# Mutating a nanobody against a bacterial plasmid stabilization system protein

The target is a bacterial plasmid stabilization system protein: MSVATLSPRARNDLLAAIRWITKDNPAAARALREAVAATAGRIGVHPEIGMIRPDLADPPYRFVALTGFPYVIVYNSQRVPPRILRILHGAQDIPEVLREP

The starting nanobody, numbered sequentially rather than by an antibody scheme: EVQLVESGGGLVQAGGFLRLSCELRGSTSSPYIVAWFRQAPGKEREFVAGMFIKYPNAEFVKGRFTISRDNAKSTVYLQMSSLKPEDTAIYFCARLPLGRNVEDPTKYEYWGRGTQVTVSS

Predicted starting complex, target first:
Amino acid sequence: MSVATLSPRARNDLLAAIRWITKDNPAAARALREAVAATAGRIGVHPEIGMIRPDLADPPYRFVALTGFPYVIVYNSQRVPPRILRILHGAQDIPEVLREP
Amino acid sequence: EVQLVESGGGLVQAGGFLRLSCELRGSTSSPYIVAWFRQAPGKEREFVAGMFIKYPNAEFVKGRFTISRDNAKSTVYLQMSSLKPEDTAIYFCARLPLGRNVEDPTKYEYWGRGTQVTVSS
Repeated sequence: MSVATLSPRARNDLLAAIRWITKDNPAAARALREAVAATAGRIGVHPEIGMIRPDLADPPYRFVALTGFPYVIVYNSQRVPPRILRILHGAQDIPEVLREP
Repeated sequence: EVQLVESGGGLVQAGGFLRLSCELRGSTSSPYIVAWFRQAPGKEREFVAGMFIKYPNAEFVKGRFTISRDNAKSTVYLQMSSLKPEDTAIYFCARLPLGRNVEDPTKYEYWGRGTQVTVSS
């Protein structure tokens, strides 16, 4: 049983999200890390749990909302193990963000 | 079926207060954004404020107005204060799936019918 891996870019996204959320709730950092870890575990077991969103990106990219936080995990479901590519705020224009180098 | 029903509009004096309501019918368990837009005569729809649904207090506030939610009533509120005649418009609530530009009205999937706010001098 594999856990989905975080790309370097996704790790940096997580650090930025922690910084943002900690501004208003310093205790939230552990909860955010635990939510991401739990979600990576779920993706590893069930790579198909995320939604296909053609309006955001073409397959094999899938999207799962992070429980308890306003973030969306973007991952490649066809990698073995699946690979988390980005952790983005759900109010961002994700297609535009994904086009950036 | 998703349906958004606005209420609370009306006539108010400049400097006054008004709270608009958006009742969310046909909600799903999936997260989404609810936002308020306004449209004055001859102008395009303009983003006012937005909020994540299913993540309480994950707020996005722009301008002078505050958005809030009552989960027990499936209702999102726009609290308007210090109103000016320039705030006169039809106010709409709308629903957006996550990951799109919240300020872009062309990305919203569901719209209410609107409620008129008129601010007198």

However plausible they look, all the structures and binding effects here are computed predictions, not measurements.

## G to F at position 99

This CDR3 mutation is expected to hurt binding badly. In the starting design, our first reference, G99 makes backbone hydrogen bonds with the target's G90 and I94. With phenylalanine, the nanobody cannot be placed reliably. Such a close main-chain approach probably leaves no room for a ring.

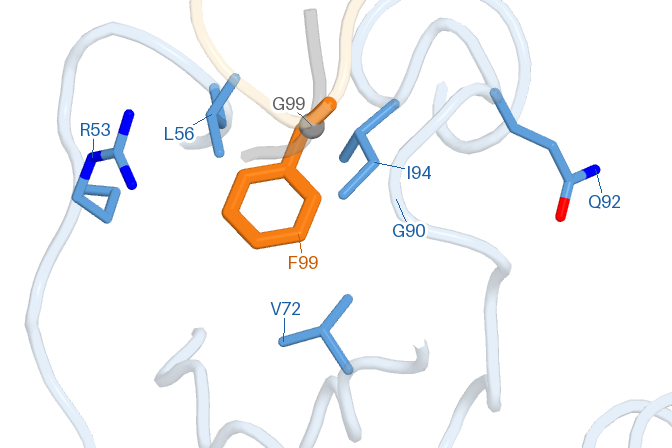
G to F at position 99 near target G90 and I94, with the old side chain gray, the new one orange and target residues blue. Each close-up shows one of several predicted models, with close polar atoms joined by dashes; the text goes by what most predictions agree on, which may be fewer bonds.

## F to W at position 52, P to H at position 97

The candidate scores far below the reference. F52, in CDR2, lies against the target's P70, H89, G90 and A91, while P97, in CDR3, only grazes target R53. No dependable complex emerges after the change. Tryptophan may be too large, or losing proline may loosen CDR3.

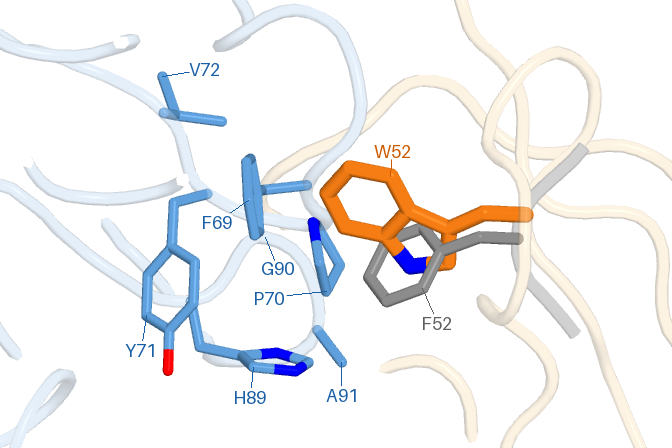
F to W at position 52, with target P70, H89, G90 and A91.

## I to G at position 53, L to F at position 98

Together these mutations are expected to help, and the candidate becomes the reference. L98 rests on target V72 and hydrogen-bonds through its backbone to target R53. F98 keeps both contacts and reaches the target's M51, L56, F63, G90 and I94, a largely hydrophobic patch well suited to an aromatic ring.

Binder position 53 has no steady contact with either residue. Elsewhere, the binder's P31, F52 and F60 pick up target M51, V72 and A91 respectively, while N101 leaves target D93. The ring is the more visible explanation, but the glycine could also contribute.

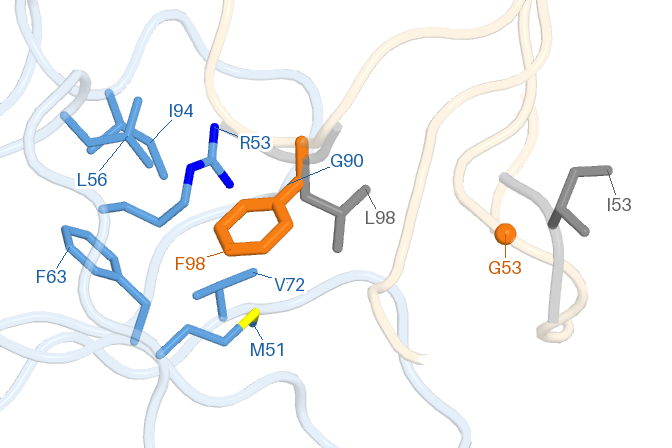
L to F at position 98 and I to G at position 53, with target M51, L56, F63 and V72.

## K to G at position 54, N to L at position 57

This CDR2 pair scores above the reference and is carried forward. N57 only brushes target P70, whereas L57 settles against target A91, a natural nonpolar partner. Position 54 makes no lasting contact before or after. The leucine may outweigh two losses: binder Y55 leaves target G68, and binder F60 leaves A91.

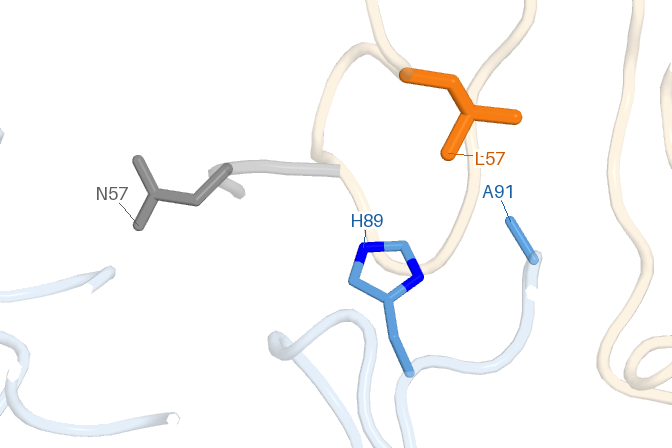
N to L at position 57 near target H89 and A91, with the old binder laid onto the new pose.

## V to P at position 102, E to D at position 109

These CDR3 mutations are expected to help, and both are kept. Proline touches target A91 just as valine does, and position 109 stays off the interface.

The differences lie elsewhere. Binder G53 gains a backbone hydrogen bond with target F69. Binder R100 gains hydrogen bonds to the backbones of target D55 and Q92, and no longer crowds the like charge of target R53. Proline may hold the loop in a better shape, though its effect is not isolated.

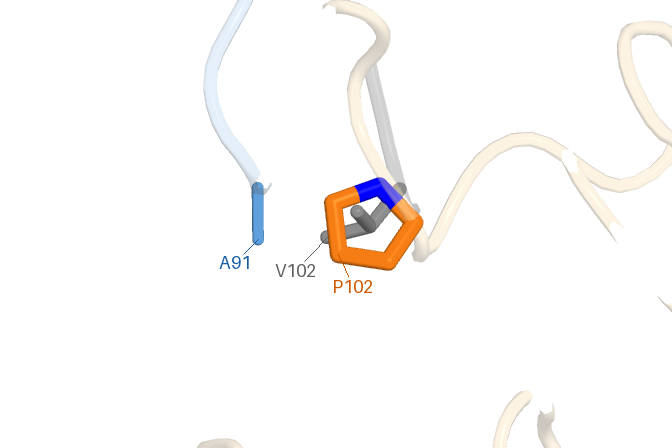
V to P at position 102, beside target A91.

## F to L at position 98, P to V at position 102

Reverting both positions puts the candidate far below the reference. L98 retains only target V72 and the backbone bond to target R53, while V102 still meets target A91. The hydrogen bonds from binder G53 to target F69 and from binder R100 to target D55's backbone disappear. Reduced packing, a looser loop or both could be responsible.

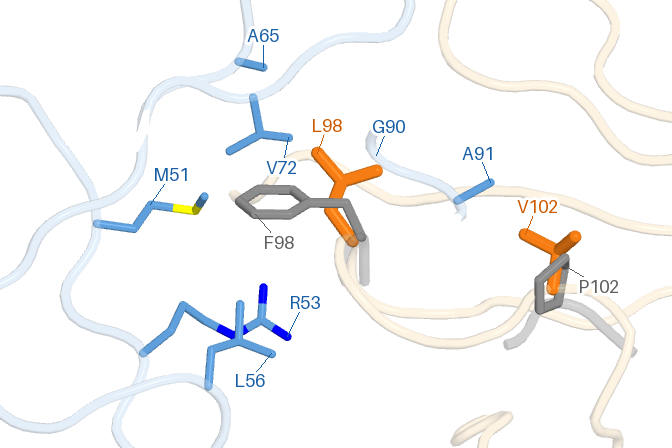
F to L at position 98 and P to V at position 102, with target M51, L56, V72 and A91.

## G to L at position 53, P to E at position 102

A large loss in binding is predicted. L53 gives up glycine's backbone bond with target F69 for glancing contacts with target A65, F69 and P70. E102 hardly reaches target A91, a nonpolar partner with little to offer a carboxylate. Either mutation could do the damage.

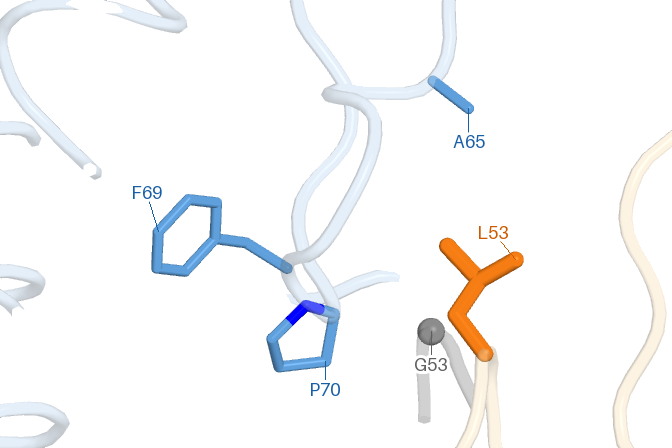
G to L at position 53, with target A65, F69 and P70.

## S to G at position 30, G to F at position 99

This pair scores well below the reference and yields no trustworthy pose. S30, in CDR1, only skims target M51, whereas G99 supplies the backbone bonds to target G90 and I94. Phenylalanine at 99 is already disruptive alone, so we learn little about position 30.

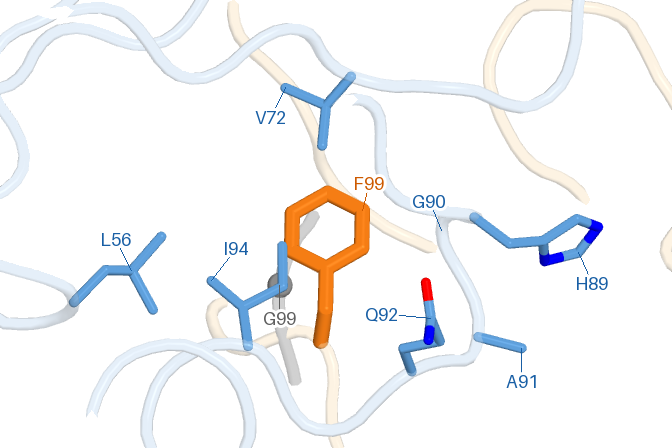
G to F at position 99, with target G90, Q92 and I94.

## S to F at position 29

This lone CDR1 mutation is expected to help, giving a new reference. Neither serine nor phenylalanine holds a contact with the target. Binder F98 regains its contact with target I94, which had lapsed along the way, but the contacts offer no direct explanation for the gain.

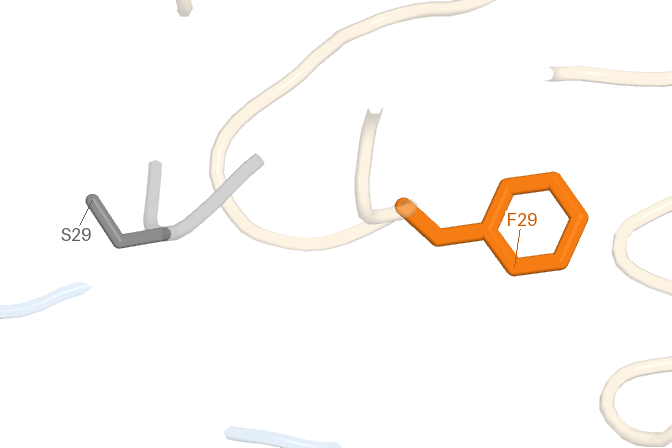
S to F at position 29, with the old binder laid onto the new pose and no target residue close enough to draw.

## F to W at position 98, P to E at position 102

The combination is expected to hurt severely. In the reference, F98 fills the patch around target L56, F63 and V72, and P102 sits on target A91. The candidate has no reliable placement. An indole may fit that patch poorly, but glutamate also removes proline's constraint on the loop.

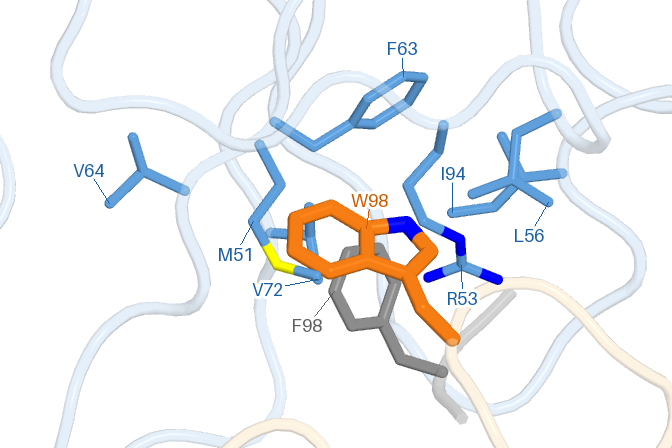
F to W at position 98, laid onto the earlier design's pose, with target M51, L56, F63 and V72.

## F to W at position 98, G to K at position 99

The score falls far below the reference, and the pose is too uncertain to read. These neighbours normally supply both the hydrophobic packing and the backbone bonds to target G90 and I94. Lysine, like phenylalanine, probably needs room that position 99 lacks, although the tryptophan may share the blame.

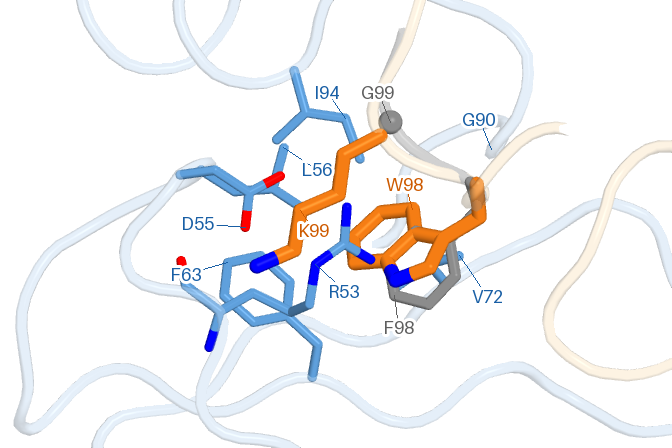
F to W at position 98 and G to K at position 99, laid onto the earlier design's pose, with target L56, G90 and I94.

## P to L at position 31, I to T at position 33

These CDR1 mutations are expected to hurt. Leucine preserves proline's contact with target M51, but the smaller, more polar threonine only grazes target A91, which isoleucine packs against. Binder G53 also loses its bond to target F69, suggesting that the disturbance spreads to CDR2.

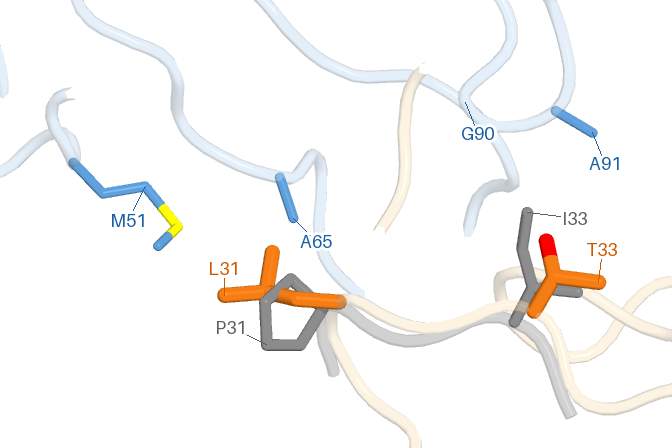
P to L at position 31 and I to T at position 33, with target M51 and A91.

## Y to M at position 55, L to S at position 57

This candidate lands far below the reference. Binder Y55 covers target F69 and P70, while methionine keeps only P70. Serine loses leucine's hold on target A91, and the bond from binder G53 to F69 goes too. CDR2 seems to need its nonpolar cover on these two target loops.

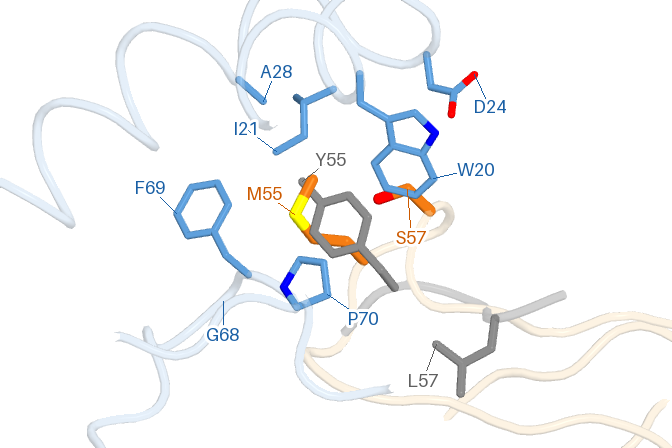
Y to M at position 55 and L to S at position 57, with target G68, F69 and P70.

## G to V at position 53, N to Y at position 101

The pair is expected to hurt. V53 packs against target F69 but lacks glycine's backbone bond to it. In CDR3, Y101 leans on target Q92 and D93, which asparagine scarcely reaches. The added packing apparently cannot replace the close approach that glycine allows.

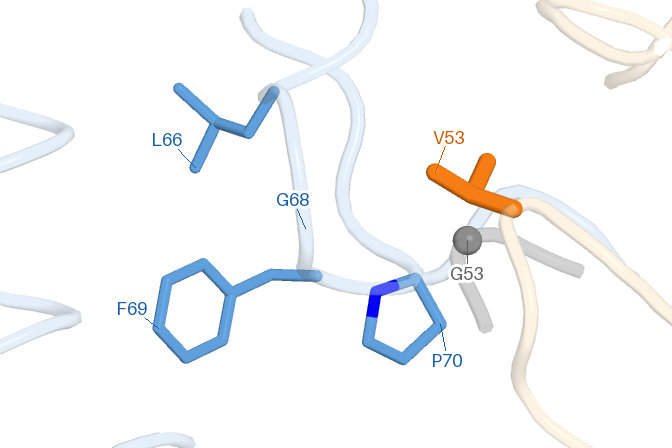
G to V at position 53, with target G68, F69 and P70.

## F to L at position 98, E to K at position 103

The candidate scores about level with the reference, which stays in place. Leucine again keeps only target V72 and the bond to target R53, and binder F52 loses V72. Position 103 has no steady contact with either charge.

The contacts do not explain this tolerance. Unless lysine compensates, the ring at 98 matters less than its packing suggests, and the earlier double reversion may owe more to losing P102.

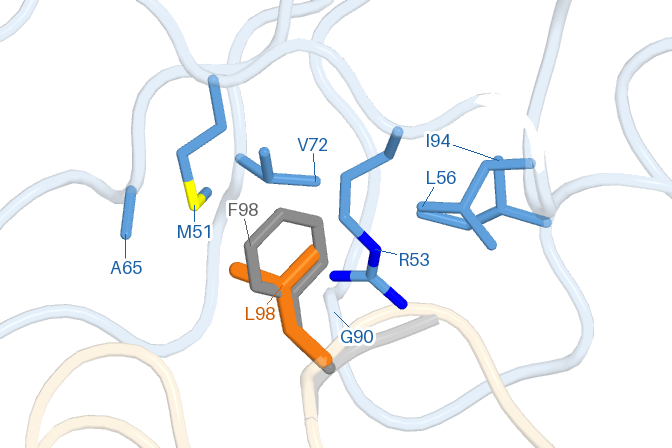
F to L at position 98, with target M51, L56, V72 and I94.

## F to G at position 52, F to W at position 98

Predicted binding suffers greatly, and the pose shifts. Glycine abandons F52's contacts with target P70, V72 and G90. W98 keeps the bond to target R53 but packs only against target F63 and V72.

Binder Y55 picks up target T67, and binder P56 meets target P70 and Y71. Meanwhile, CDR1 lets go of target M51 and A91, and binder G53 loses its bond. Removing one ring while enlarging another probably reseats the whole nanobody.

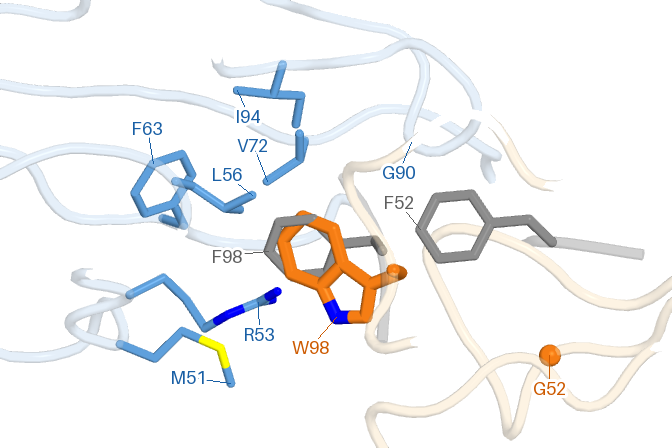
F to G at position 52 and F to W at position 98, with target F63, V72 and G90.

## G to I at position 53, L to Y at position 57

These mutations score far below the reference. I53 presses on target G68 and F69 without the backbone bond, while Y57 keeps leucine's contact with target A91. Binder Y55 gains a hydrogen bond to G68's backbone, but binder P31 and F98 lose target M51 and I94 respectively. As with leucine and valine, bulk at 53 may hold the backbones apart, though each comes with a second mutation.

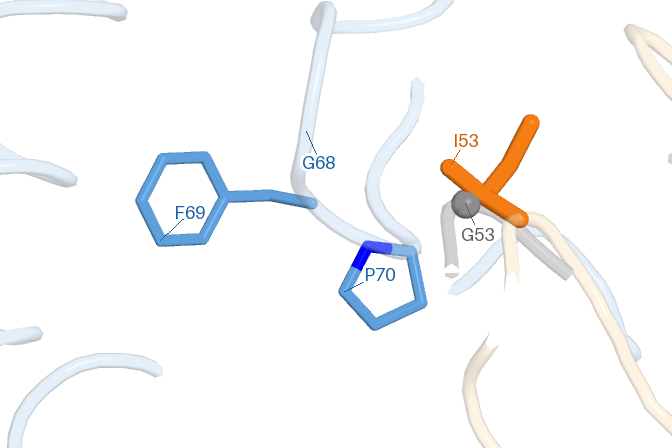
G to I at position 53, with target G68, F69 and P70.

## F to I at position 52, N to T at position 101

This pair is expected to make little difference and is not adopted. I52 keeps target P70 and G90 but loses V72, while T101 sits closer against target Q92 and D93 than asparagine does. Binder Y55 gains target I21, whereas binder F98 and P102 lose target I94 and A91 respectively. Gains and losses may cancel, and position 52 apparently need not be aromatic.

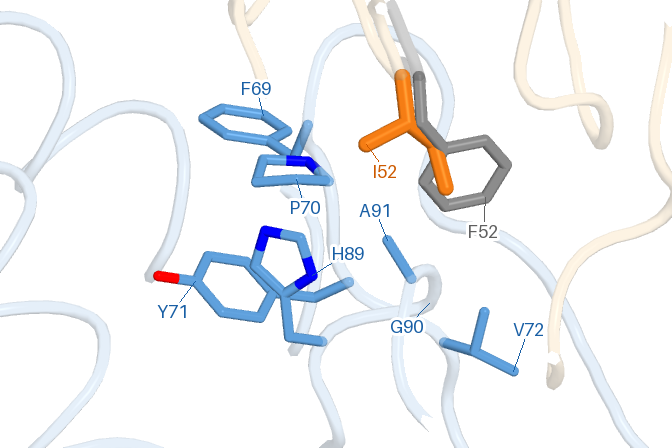
F to I at position 52, with target P70, V72 and G90.

## The final design

The best design is the reference established by S to F at position 29: EVQLVESGGGLVQAGGFLRLSCELRGSTFSPYIVAWFRQAPGKEREFVAGMFGGYPLAEFVKGRFTISRDNAKSTVYLQMSSLKPEDTAIYFCARLPFGRNPEDPTKYDYWGRGTQVTVSS

It also carries G53, G54, L57, F98, P102 and D109. It scores far above the start, and its interface is predicted with confidence.

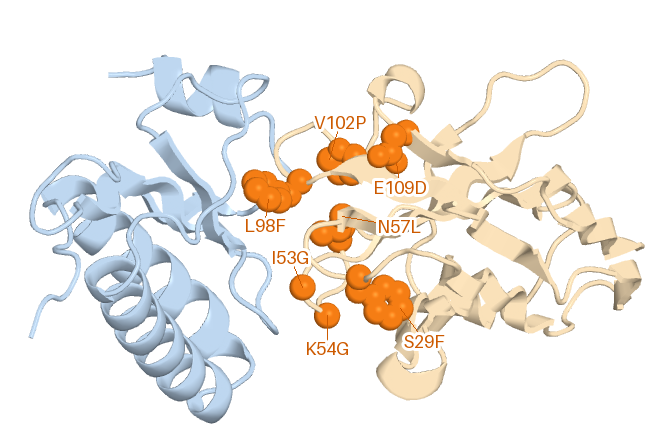
The final complex, with the target pale blue, the binder pale orange and side chains that differ from the start as orange spheres.

## What this target wants

The predictions favor close backbone contact surrounded by nonpolar packing. Glycine suits binder position 99, against target G90 and I94, and binder position 53, against target F69. Position 98 takes phenylalanine on the patch around target L56, F63 and V72, though leucine can be tolerated. Position 52 suits phenylalanine or isoleucine over target P70 and G90, with Y55 covering target F69 and P70.

Around target A91, the favored binder residues are I33, L57 and P102, while P31 meets target M51. Binder R100 supplies the polar contacts, bonding to the backbones of target D55 and Q92 and forming a salt bridge with target D93. Binder F29 is favored without a steady contact.

Above all, the predictions argue against bulk at position 99. With less certainty, because these mutations come in pairs, they also disfavor larger residues at 53, tryptophan at 52 or 98, glycine at 52, and polar replacements at 33, 57 or 102.